Biochemist: The target is a HicB-like antitoxin domain-containing protein: MEETYRFSAVVQKEGKWYVSWCPELDIASQGETIEEAIENLKEALELYLEDEDAQIPAAGQVFTTTVEVSSHAKTSHPVSS

The starting binder is an antibody Fv: VH: QVQLQQSDAELVKPGASVKISCKASGYTFTKYSIHWAKQKPEQGLEWIGYINPEDGDTKYNEKFKGKATLTADKSSSTAYMQLNSLTSEDSAVYFCKRNKLKHWGQGTTLTVSS VL: DIQMTQSPASLSVSVGETVTITCRASENIGRNLAWYQQKQGKSPQLLVYALNILRDGVPSRFSGSGSGTQYSLKINSLQSEDFGSYYCQHNVGNPLTFGGGTRLEIK

Structure prediction before any mutation:
């Protein structure tokens, strides 16, 4: 029986690339668009799941937020966005 | 078990066309793109392009535009690559594969000979 | 297009030695590097994906590493079954490109 697994995907723009990351498994990929980065990440996750011993994280264990920190000013820091 | 079974080796003359088949089994054919690659003994592997069997969407390596045409038949779970205007430079082993990395067909040897 | 430059083109080595095969990408490909082993007359077999993740059943003497544009496949304690050709491939975007290959011959 085929089963569907859900994983978190975090995408960040790095230069001309989009980097996609699955926090649950610490697997990352990259693409020229967000969609391609996610497609590439999906292929890596599918290869991971082909391992009979693959660990499957519990659903709903990843939470995202932002934090504010103070530091000395850094070179080329985009302070006002 | 995922399996891609390619058509038999071909011996053809320059100027002809050939159509190589790639029959998929062991998975839902329309859920995964089929990619094609060319391998010459002394020149390694080159990516040709892909087709999405769900909607027929294709993408080609610029080097193979006009040379290769990719199609898929959902009812037979078979992808095809047609190569046109054959020359000796087209002699190679051609592979289909599911997605970008794995699962590869067994390869189809094409020999273009005068 | 991202070009993959692989070296060496061939090696002749003895069982038990450690070998390193390298690939250089013309652009940053991050972790989007795979390594294949190909036996003569067979299709390529995926060894490593996502830079350093071994496929199920691949011996731990194989390891992938690198970052940015410089990548390596290392084989410790080479075994007789390791002979064949090795290729790197990026899977970032189109066109997908491969290194030129490394023929590994056992002395």
């Amino acid at each position: 029986m085929e089963e569907t697994y859900r994983f978190s995907a975090v995408v960040q723009k790095e230069g001309k690339w989009y980097v996609s990351w699955c926090p649950e498994l610490d697997i990352a990929s990259q693409g020229e668009t967000i969609e391609e980065a996610i497609e590439n990440l999906k292929e890596a996750l599918e290869l991971y799941l082909e391992d009979e011993d693959a660990q499957i994280p519990a659903a709903g264990q990843v939470f995202t937020t932002t934090v504010e920190v103070s530091s000395h000013a850094k070179t080329s820091h985009p302070v006002s966005s | 078990q995922v399996q891609l079974q390619q058509s038999d080796a071909e011996l053809v003359k320059p100027g002809a066309s050939v159509k190589i088949s790639c029959k998929a089994s062991g998975y839902t054919f329309t859920k995964y793109s089929i990619h094609w690659a060319k391998q010459k003994p002394e020149q390694g592997l080159e990516w040709i392009g892909y087709i999405n069997p769900e909607d027929g969407d294709t993408k080609y390596n610029e080097k193979f535009k006009g040379k290769a045409t990719l199609t898929a038949d959902k009812s037979s779970s078979t992808a095809y690559m047609q190569l046109n205007s054959l020359t000796s430079e087209d002699s190679a082993v051609y592979f289909c594969k599911r997605n970008k990395l794995k699962h590869w067909g067994q390869g189809t040897t094409l020999t273009v000979s005068s | 297009d991202i070009q993959m430059t692989q070296s060496p083109a061939s090696l002749s080595v003895s069982v038990g030695e450690t070998v390193t095969i390298t690939c250089r990408a013309s652009e940053n490909i991050g972790r989007n590097l795979a390594w294949y082993q190909q036996k003569q007359g067979k299709s390529p077999q995926l060894l490593v994906y996502a830079l350093n993740i071994l496929r199920d059943g691949v011996p731990s003497r194989f390891s992938g590493s690198g970052s940015g544009t410089q990548y390596s496949l290392k084989i410790n304690s080479l075994q007789s079954e390791d002979f064949g050709s090795y290729y790197c491939q990026h899977n970032v975007g189109n066109p997908l490109t491969f290194g030129g290959g490394t023929r590994l011959e056992i002395k």

Where does it sit?

Structural biologist: Across a helix carrying N40, E43, A44, E46, L47, Y48 and E50, and strands carrying W17 and D26 to G31. E2, K16, E32 and D51 lie in nearby loops. All structures and outcomes here are computed, with no experiment to confirm them. Binder residues are marked HC or LC, for heavy or light chain, and numbered sequentially; unmarked residues are the target's. Each design is built on and compared with the best so far, the reference.

Biochemist: What does LC N28V + Y49W do?

Structural biologist: LC N28, in CDR-L1, makes backbone hydrogen bonds with W17 and Q30. Framework LC Y49 rests on A44 and L47 and hydrogen-bonds to the Y48 backbone. The design underperforms in silico and has no reliable pose. Tryptophan is bulkier and lacks the hydroxyl, but either substitution could be responsible.

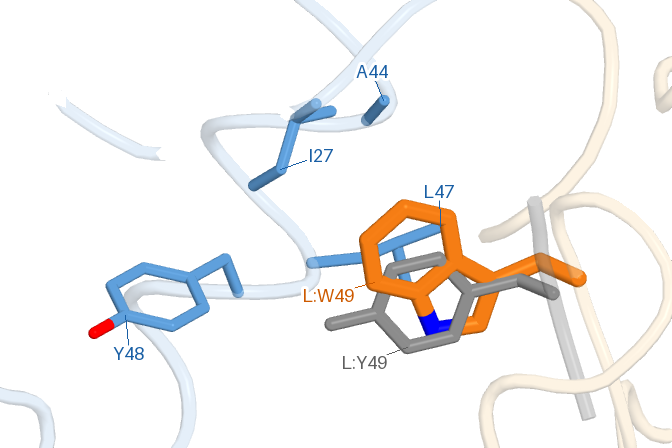
LC Y49W beside I27, A44, L47 and Y48, with the old side chain gray, the new one orange and target residues blue. Each close-up shows one of several predicted models, with close polar atoms joined by dashes; the discussion ignores those that don't recur across predictions.

Biochemist: And LC I29V + R31K + I53W + G93A?

Structural biologist: In CDR-L1, LC I29 grazes Q30, and LC R31 grazes A28 and Q30. LC I53 in CDR-L2 lies against I27, while LC G93 in CDR-L3 just reaches E36. This is expected to be a stronger binder and becomes the reference. LC V29 gains a backbone hydrogen bond with Q30, LC K31 meets A28, LC W53 covers I27 and Y48, and LC A93 touches W17 and E32. Added nonpolar packing plausibly outweighs the lost contact of LC R55 with L47 and the lost bond from LC V92 to N40, though the four substitutions cannot be separated.

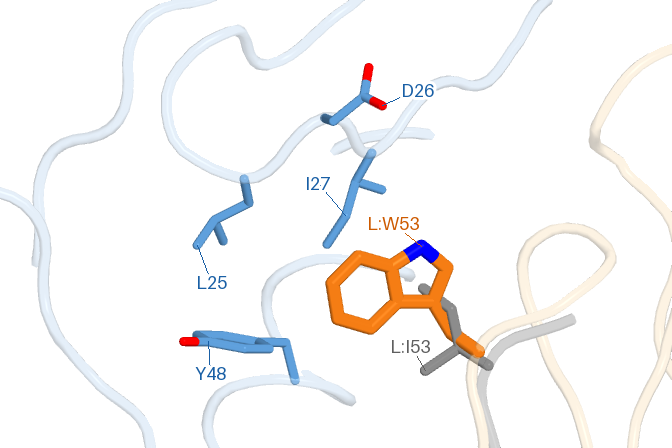
LC I53W with L25, D26, I27 and Y48.

Biochemist: What about LC E27Q + V92I?

Structural biologist: LC E27 in CDR-L1 forms a salt bridge with K16, and LC V92 in CDR-L3 sits against W17 and Q30. The pair underperforms badly in silico, leaving no trustworthy pose. Losing the charge or crowding W17 could each explain it.

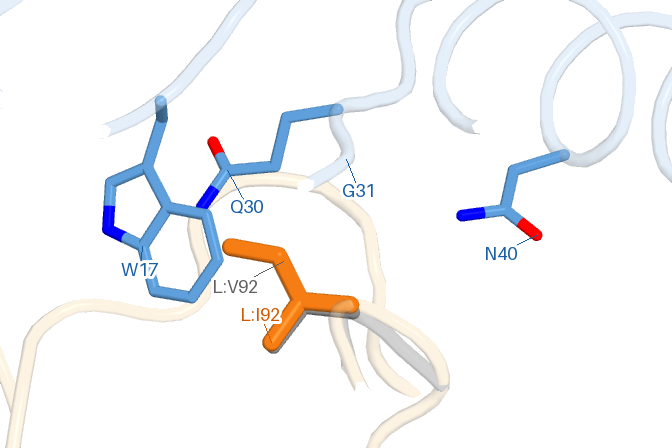
LC V92I laid onto the reference pose, near W17, Q30, G31 and N40.

Biochemist: How about HC Y32F + N99D + K102S with LC Y49R?

Structural biologist: HC Y32 in CDR-H1 contacts E46. In CDR-H3, HC N99 lies on E43, and HC K102 touches L47 and forms a salt bridge with E50. LC Y49 holds its place on the helix. A much weaker binder is expected, with no dependable pose. An aspartate beside E43 may be repelled, and arginine may suit the nonpolar A44 and L47 poorly.

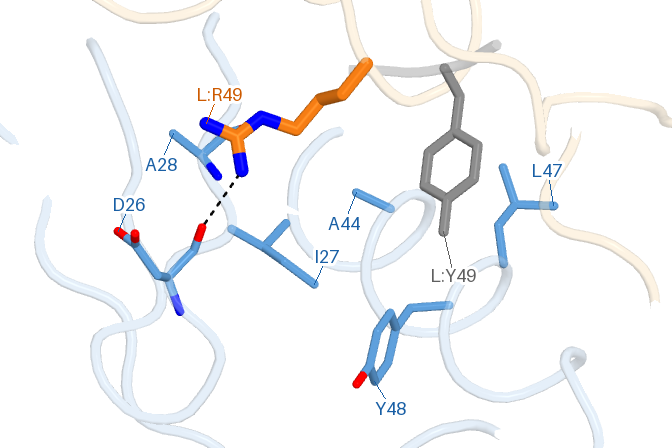
LC Y49R among D26, I27, A28, A44, L47 and Y48.

Biochemist: And HC K102A alone?

Structural biologist: That removes the lysine lying across L47 and paired with E50. It outperforms the reference in silico and replaces it. The alanine only brushes E43 and L47, while LC K31 gains a backbone hydrogen bond with Q30. The contacts don't readily explain the gain, but this salt bridge appears dispensable.

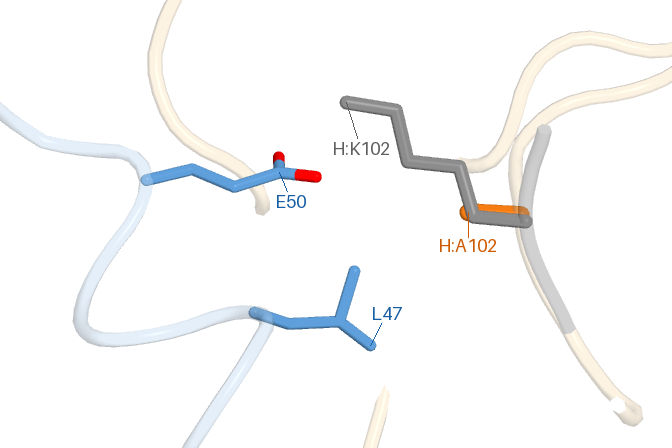
HC K102A next to L47 and E50.

Biochemist: What happens with HC K31I + K100R and LC E27L + V29T?

Structural biologist: HC K31 in CDR-H1 pairs with E2, and HC K100 in CDR-H3 hydrogen-bonds to N40 and, through backbone, E43. LC E27 pairs with K16, and LC V29 now only skims Q30. In silico, this underperforms by a wide margin. HC R100 keeps those bonds and adds S29, and LC T29 still skims Q30. But HC I31 has no stable partner, and LC L27 leans on W17, which LC I2 leaves. The loss of both salt bridges is a likely cause.

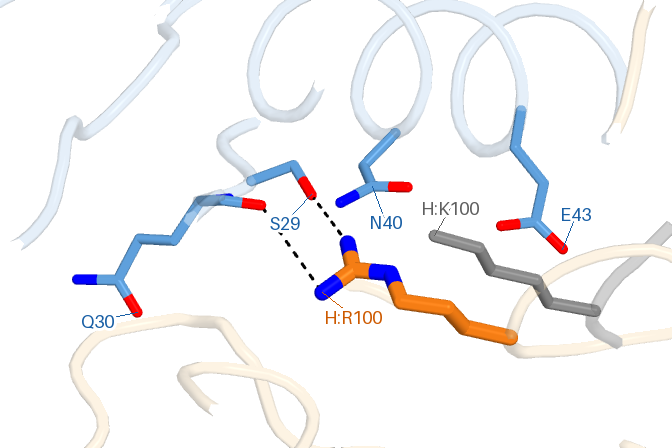
HC K100R with S29, Q30, N40 and E43.

Biochemist: What about HC N99Q?

Structural biologist: The asparagine rests on E43. The design is level with the reference in silico and is not kept. Glutamine makes the same contact, and HC Y32 gains a hydrogen bond to E46. Either neutral amide seems to fit.

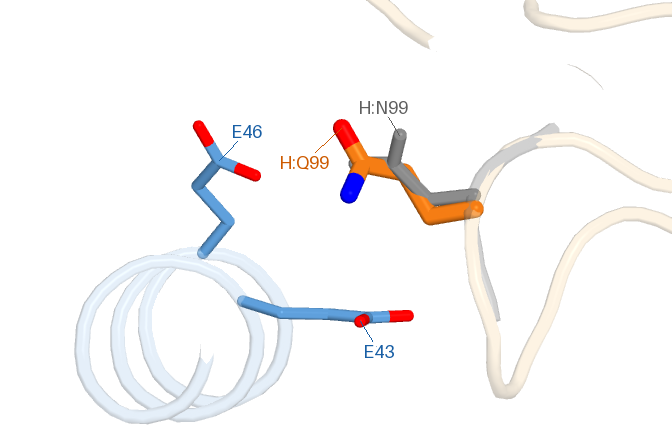
HC N99Q near E43 and E46.

Biochemist: And LC G30T?

Structural biologist: This CDR-L1 glycine makes a backbone hydrogen bond with Q30. Expected binding is about unchanged, so the glycine stays. Threonine hardly reaches Q30, but LC N28 picks up a backbone bond there, and LC K31 settles against V19 and S29. The loop seems to trade one contact for another.

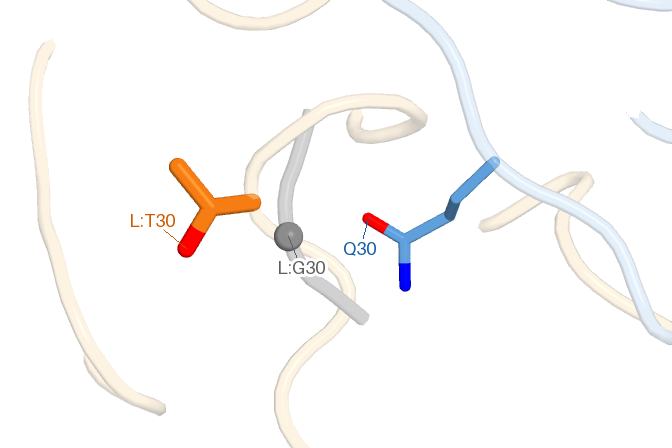
LC G30T beside Q30.

Biochemist: What does LC N32G + D56S do?

Structural biologist: LC N32 in CDR-L1 lies against S29 and Q30, hydrogen-bonding to S29 and the Q30 backbone. LC D56 in CDR-L2 presses against D51, acid against acid. This is expected to be a much stronger binder, and it is the new reference. LC S56 contacts E50 and D51, presumably without the repulsion. LC G32 only grazes S29, and the backbone bond with Q30 passes from LC K31 to LC N28. Charge relief is the simplest explanation, although the glycine might also let the loop settle.

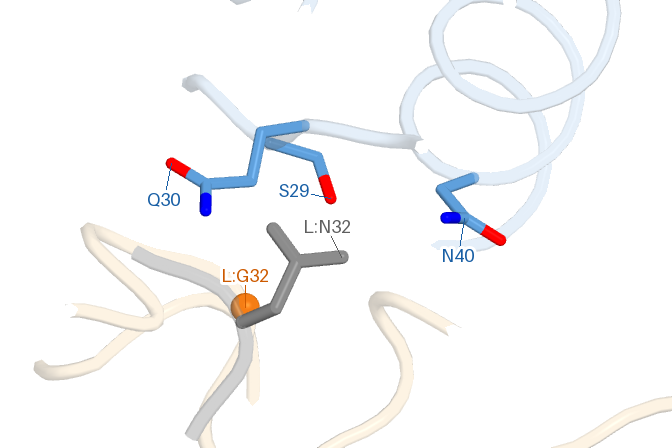
LC N32G with S29, Q30 and N40.

Biochemist: How about HC Y27N + K100R?

Structural biologist: HC Y27 in CDR-H1 makes no lasting target contact, while HC K100 bonds with N40 and E43. The design underperforms in silico. HC N27 stays clear of the target, and HC R100 keeps the backbone bond with E43 but loses N40, although LC K31 gains contacts along the strands. Arginine may fit less well than lysine, but its effect is not isolated.

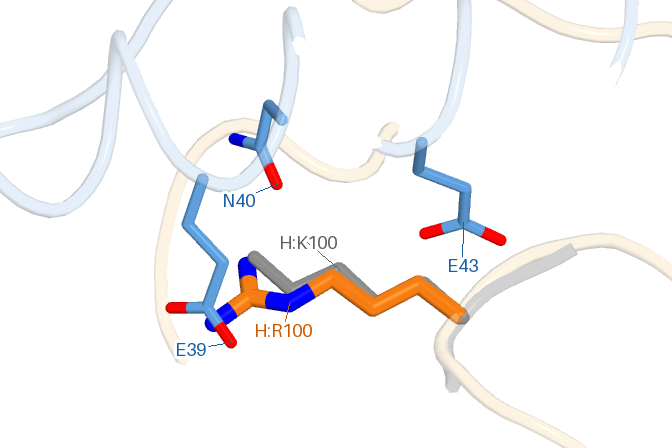
HC K100R near E39, N40 and E43.

Biochemist: And HC K31L with LC E27P + Y49V + S56H?

Structural biologist: HC K31 and LC E27 pair with E2 and K16. LC Y49 now lies on A44, L47 and Y48, still bonded to the Y48 backbone, and LC S56 touches E50 and D51. Expect a far weaker binder. Leucine and proline lose the salt bridges, and valine keeps A44 and L47 but loses Y48. Those losses probably outweigh the histidine's new hydrogen bond to D51.

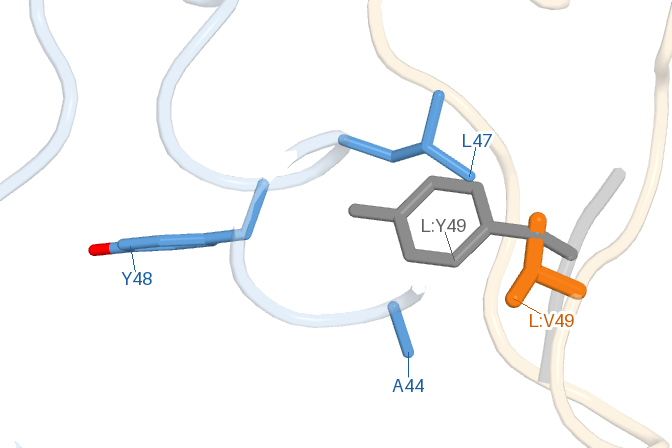
LC Y49V against A44, L47 and Y48.

Biochemist: What about HC Y27T?

Structural biologist: That tyrosine has no consistent target partner. The design performs much like the reference in silico and is not adopted. Threonine has no partner either. This tolerance points toward HC K100R as the earlier liability, though asparagine could behave differently from threonine.

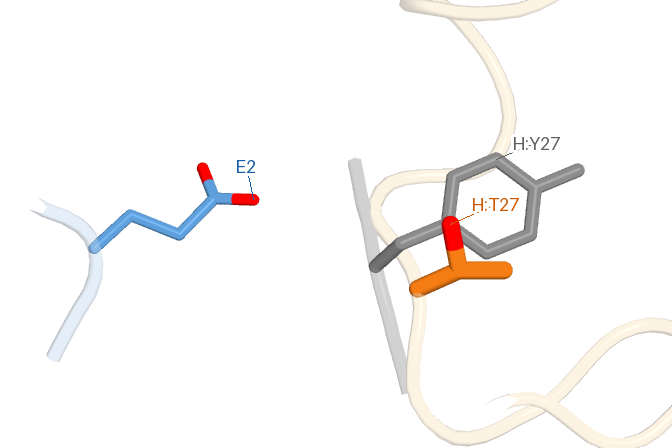
HC Y27T with the target's E2.

Biochemist: And HC Y27R with LC K31L + G32F + N91S?

Structural biologist: HC Y27 is off the interface, LC K31 rests on A28, LC G32 skims S29, and LC N91 in CDR-L3 makes a backbone hydrogen bond with N40. The design heavily underperforms in silico. HC R27 finds no partner, and LC L31 keeps A28 and takes over the Q30 bond from LC N28. LC F32 lies against S29 and N40, while LC S91 loses its N40 bond. The bulky ring may crowd this polar spot despite adding contact.

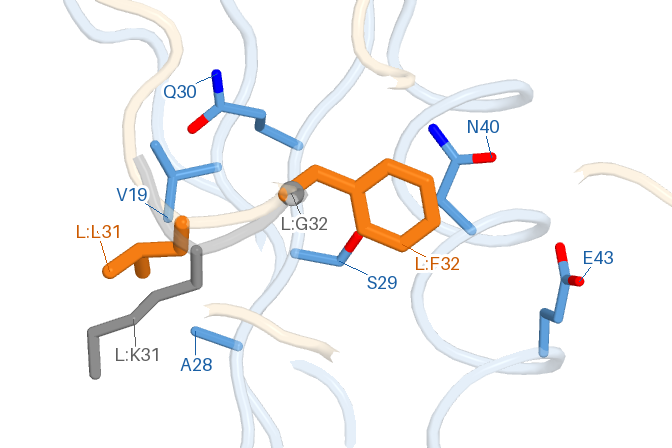
LC K31L + G32F among V19, A28, S29, Q30, N40 and E43.

Biochemist: What of HC Y32R + N99Q with LC K31D + N91G?

Structural biologist: HC Y32 now only brushes E46, HC N99 lies on E43, LC K31 on A28, and LC N91 bonds with N40. Neither stronger nor weaker binding is expected, so the reference stands. HC R32 gains a salt bridge with E46, and the other three preserve their contacts. Even glycine keeps the N40 bond, which uses backbone. These positions seem tolerant, unless gains and losses cancel.

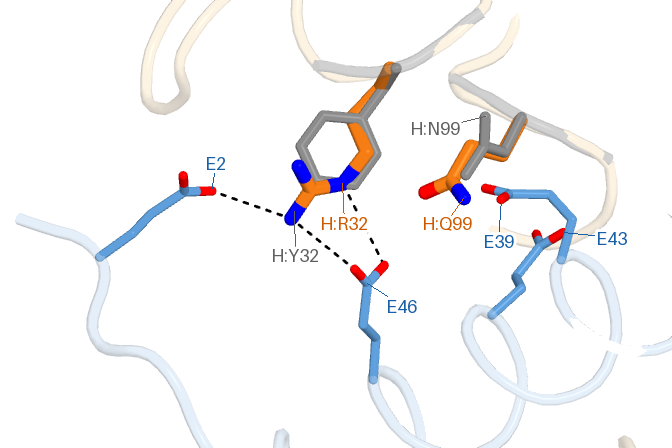
HC N99Q + Y32R with E2, E39, E43 and E46.

Biochemist: And LC Y49N alone?

Structural biologist: The tyrosine spans A44, L47 and Y48 and bonds to the Y48 backbone. Its replacement is expected to give a weaker binder. Asparagine keeps only L47; LC W53 also loses Y48, and LC S56 loses E50. New CDR-L1 contacts don't compensate. Tyrosine's shape and hydroxyl probably suit this patch together, consistent with tryptophan, arginine and valine all appearing in poorer designs.

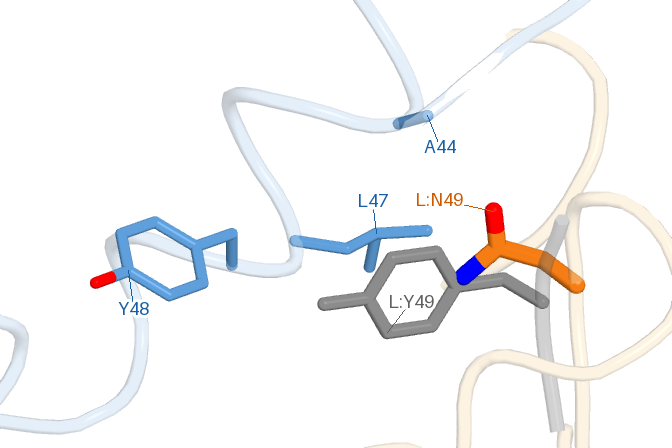
LC Y49N beside A44, L47 and Y48.

Biochemist: Which design is best overall?

Structural biologist: The one carrying HC K102A and LC I29V + R31K + N32G + I53W + D56S + G93A. It far outperforms the start in silico, with a confidently predicted interface: VH: QVQLQQSDAELVKPGASVKISCKASGYTFTKYSIHWAKQKPEQGLEWIGYINPEDGDTKYNEKFKGKATLTADKSSSTAYMQLNSLTSEDSAVYFCKRNKLAHWGQGTTLTVSS VL: DIQMTQSPASLSVSVGETVTITCRASENVGKGLAWYQQKQGKSPQLLVYALNWLRSGVPSRFSGSGSGTQYSLKINSLQSEDFGSYYCQHNVANPLTFGGGTRLEIK

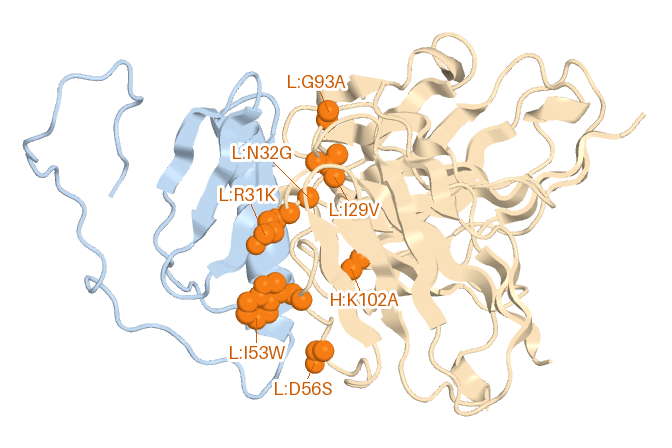
The final complex, with the target pale blue, the binder pale orange and side chains that differ from the start as orange spheres.

Biochemist: So what does this target want?

Structural biologist: The predictions favor nonpolar cover for I27, A44, L47 and Y48, from LC Y49, LC W53, LC L46 and HC L101, with that tyrosine best supported. They favor compact side chains at LC 92 and 93 against W17, alanine at HC 102, and LC G32 together with a neutral serine at LC 56. HC K100 and the LC 91 backbone hold N40, while HC H103 and LC R55 meet E50.

Keep HC K31 opposite E2 and LC E27 opposite K16, although neither was changed alone. HC 27, LC 30 and LC 31 appear more forgiving, and HC 99 accepts either amide. The predictions argue against replacing LC Y49 and, more tentatively, against acids facing E43 or D51, bulk at LC 32, and arginine at HC 100.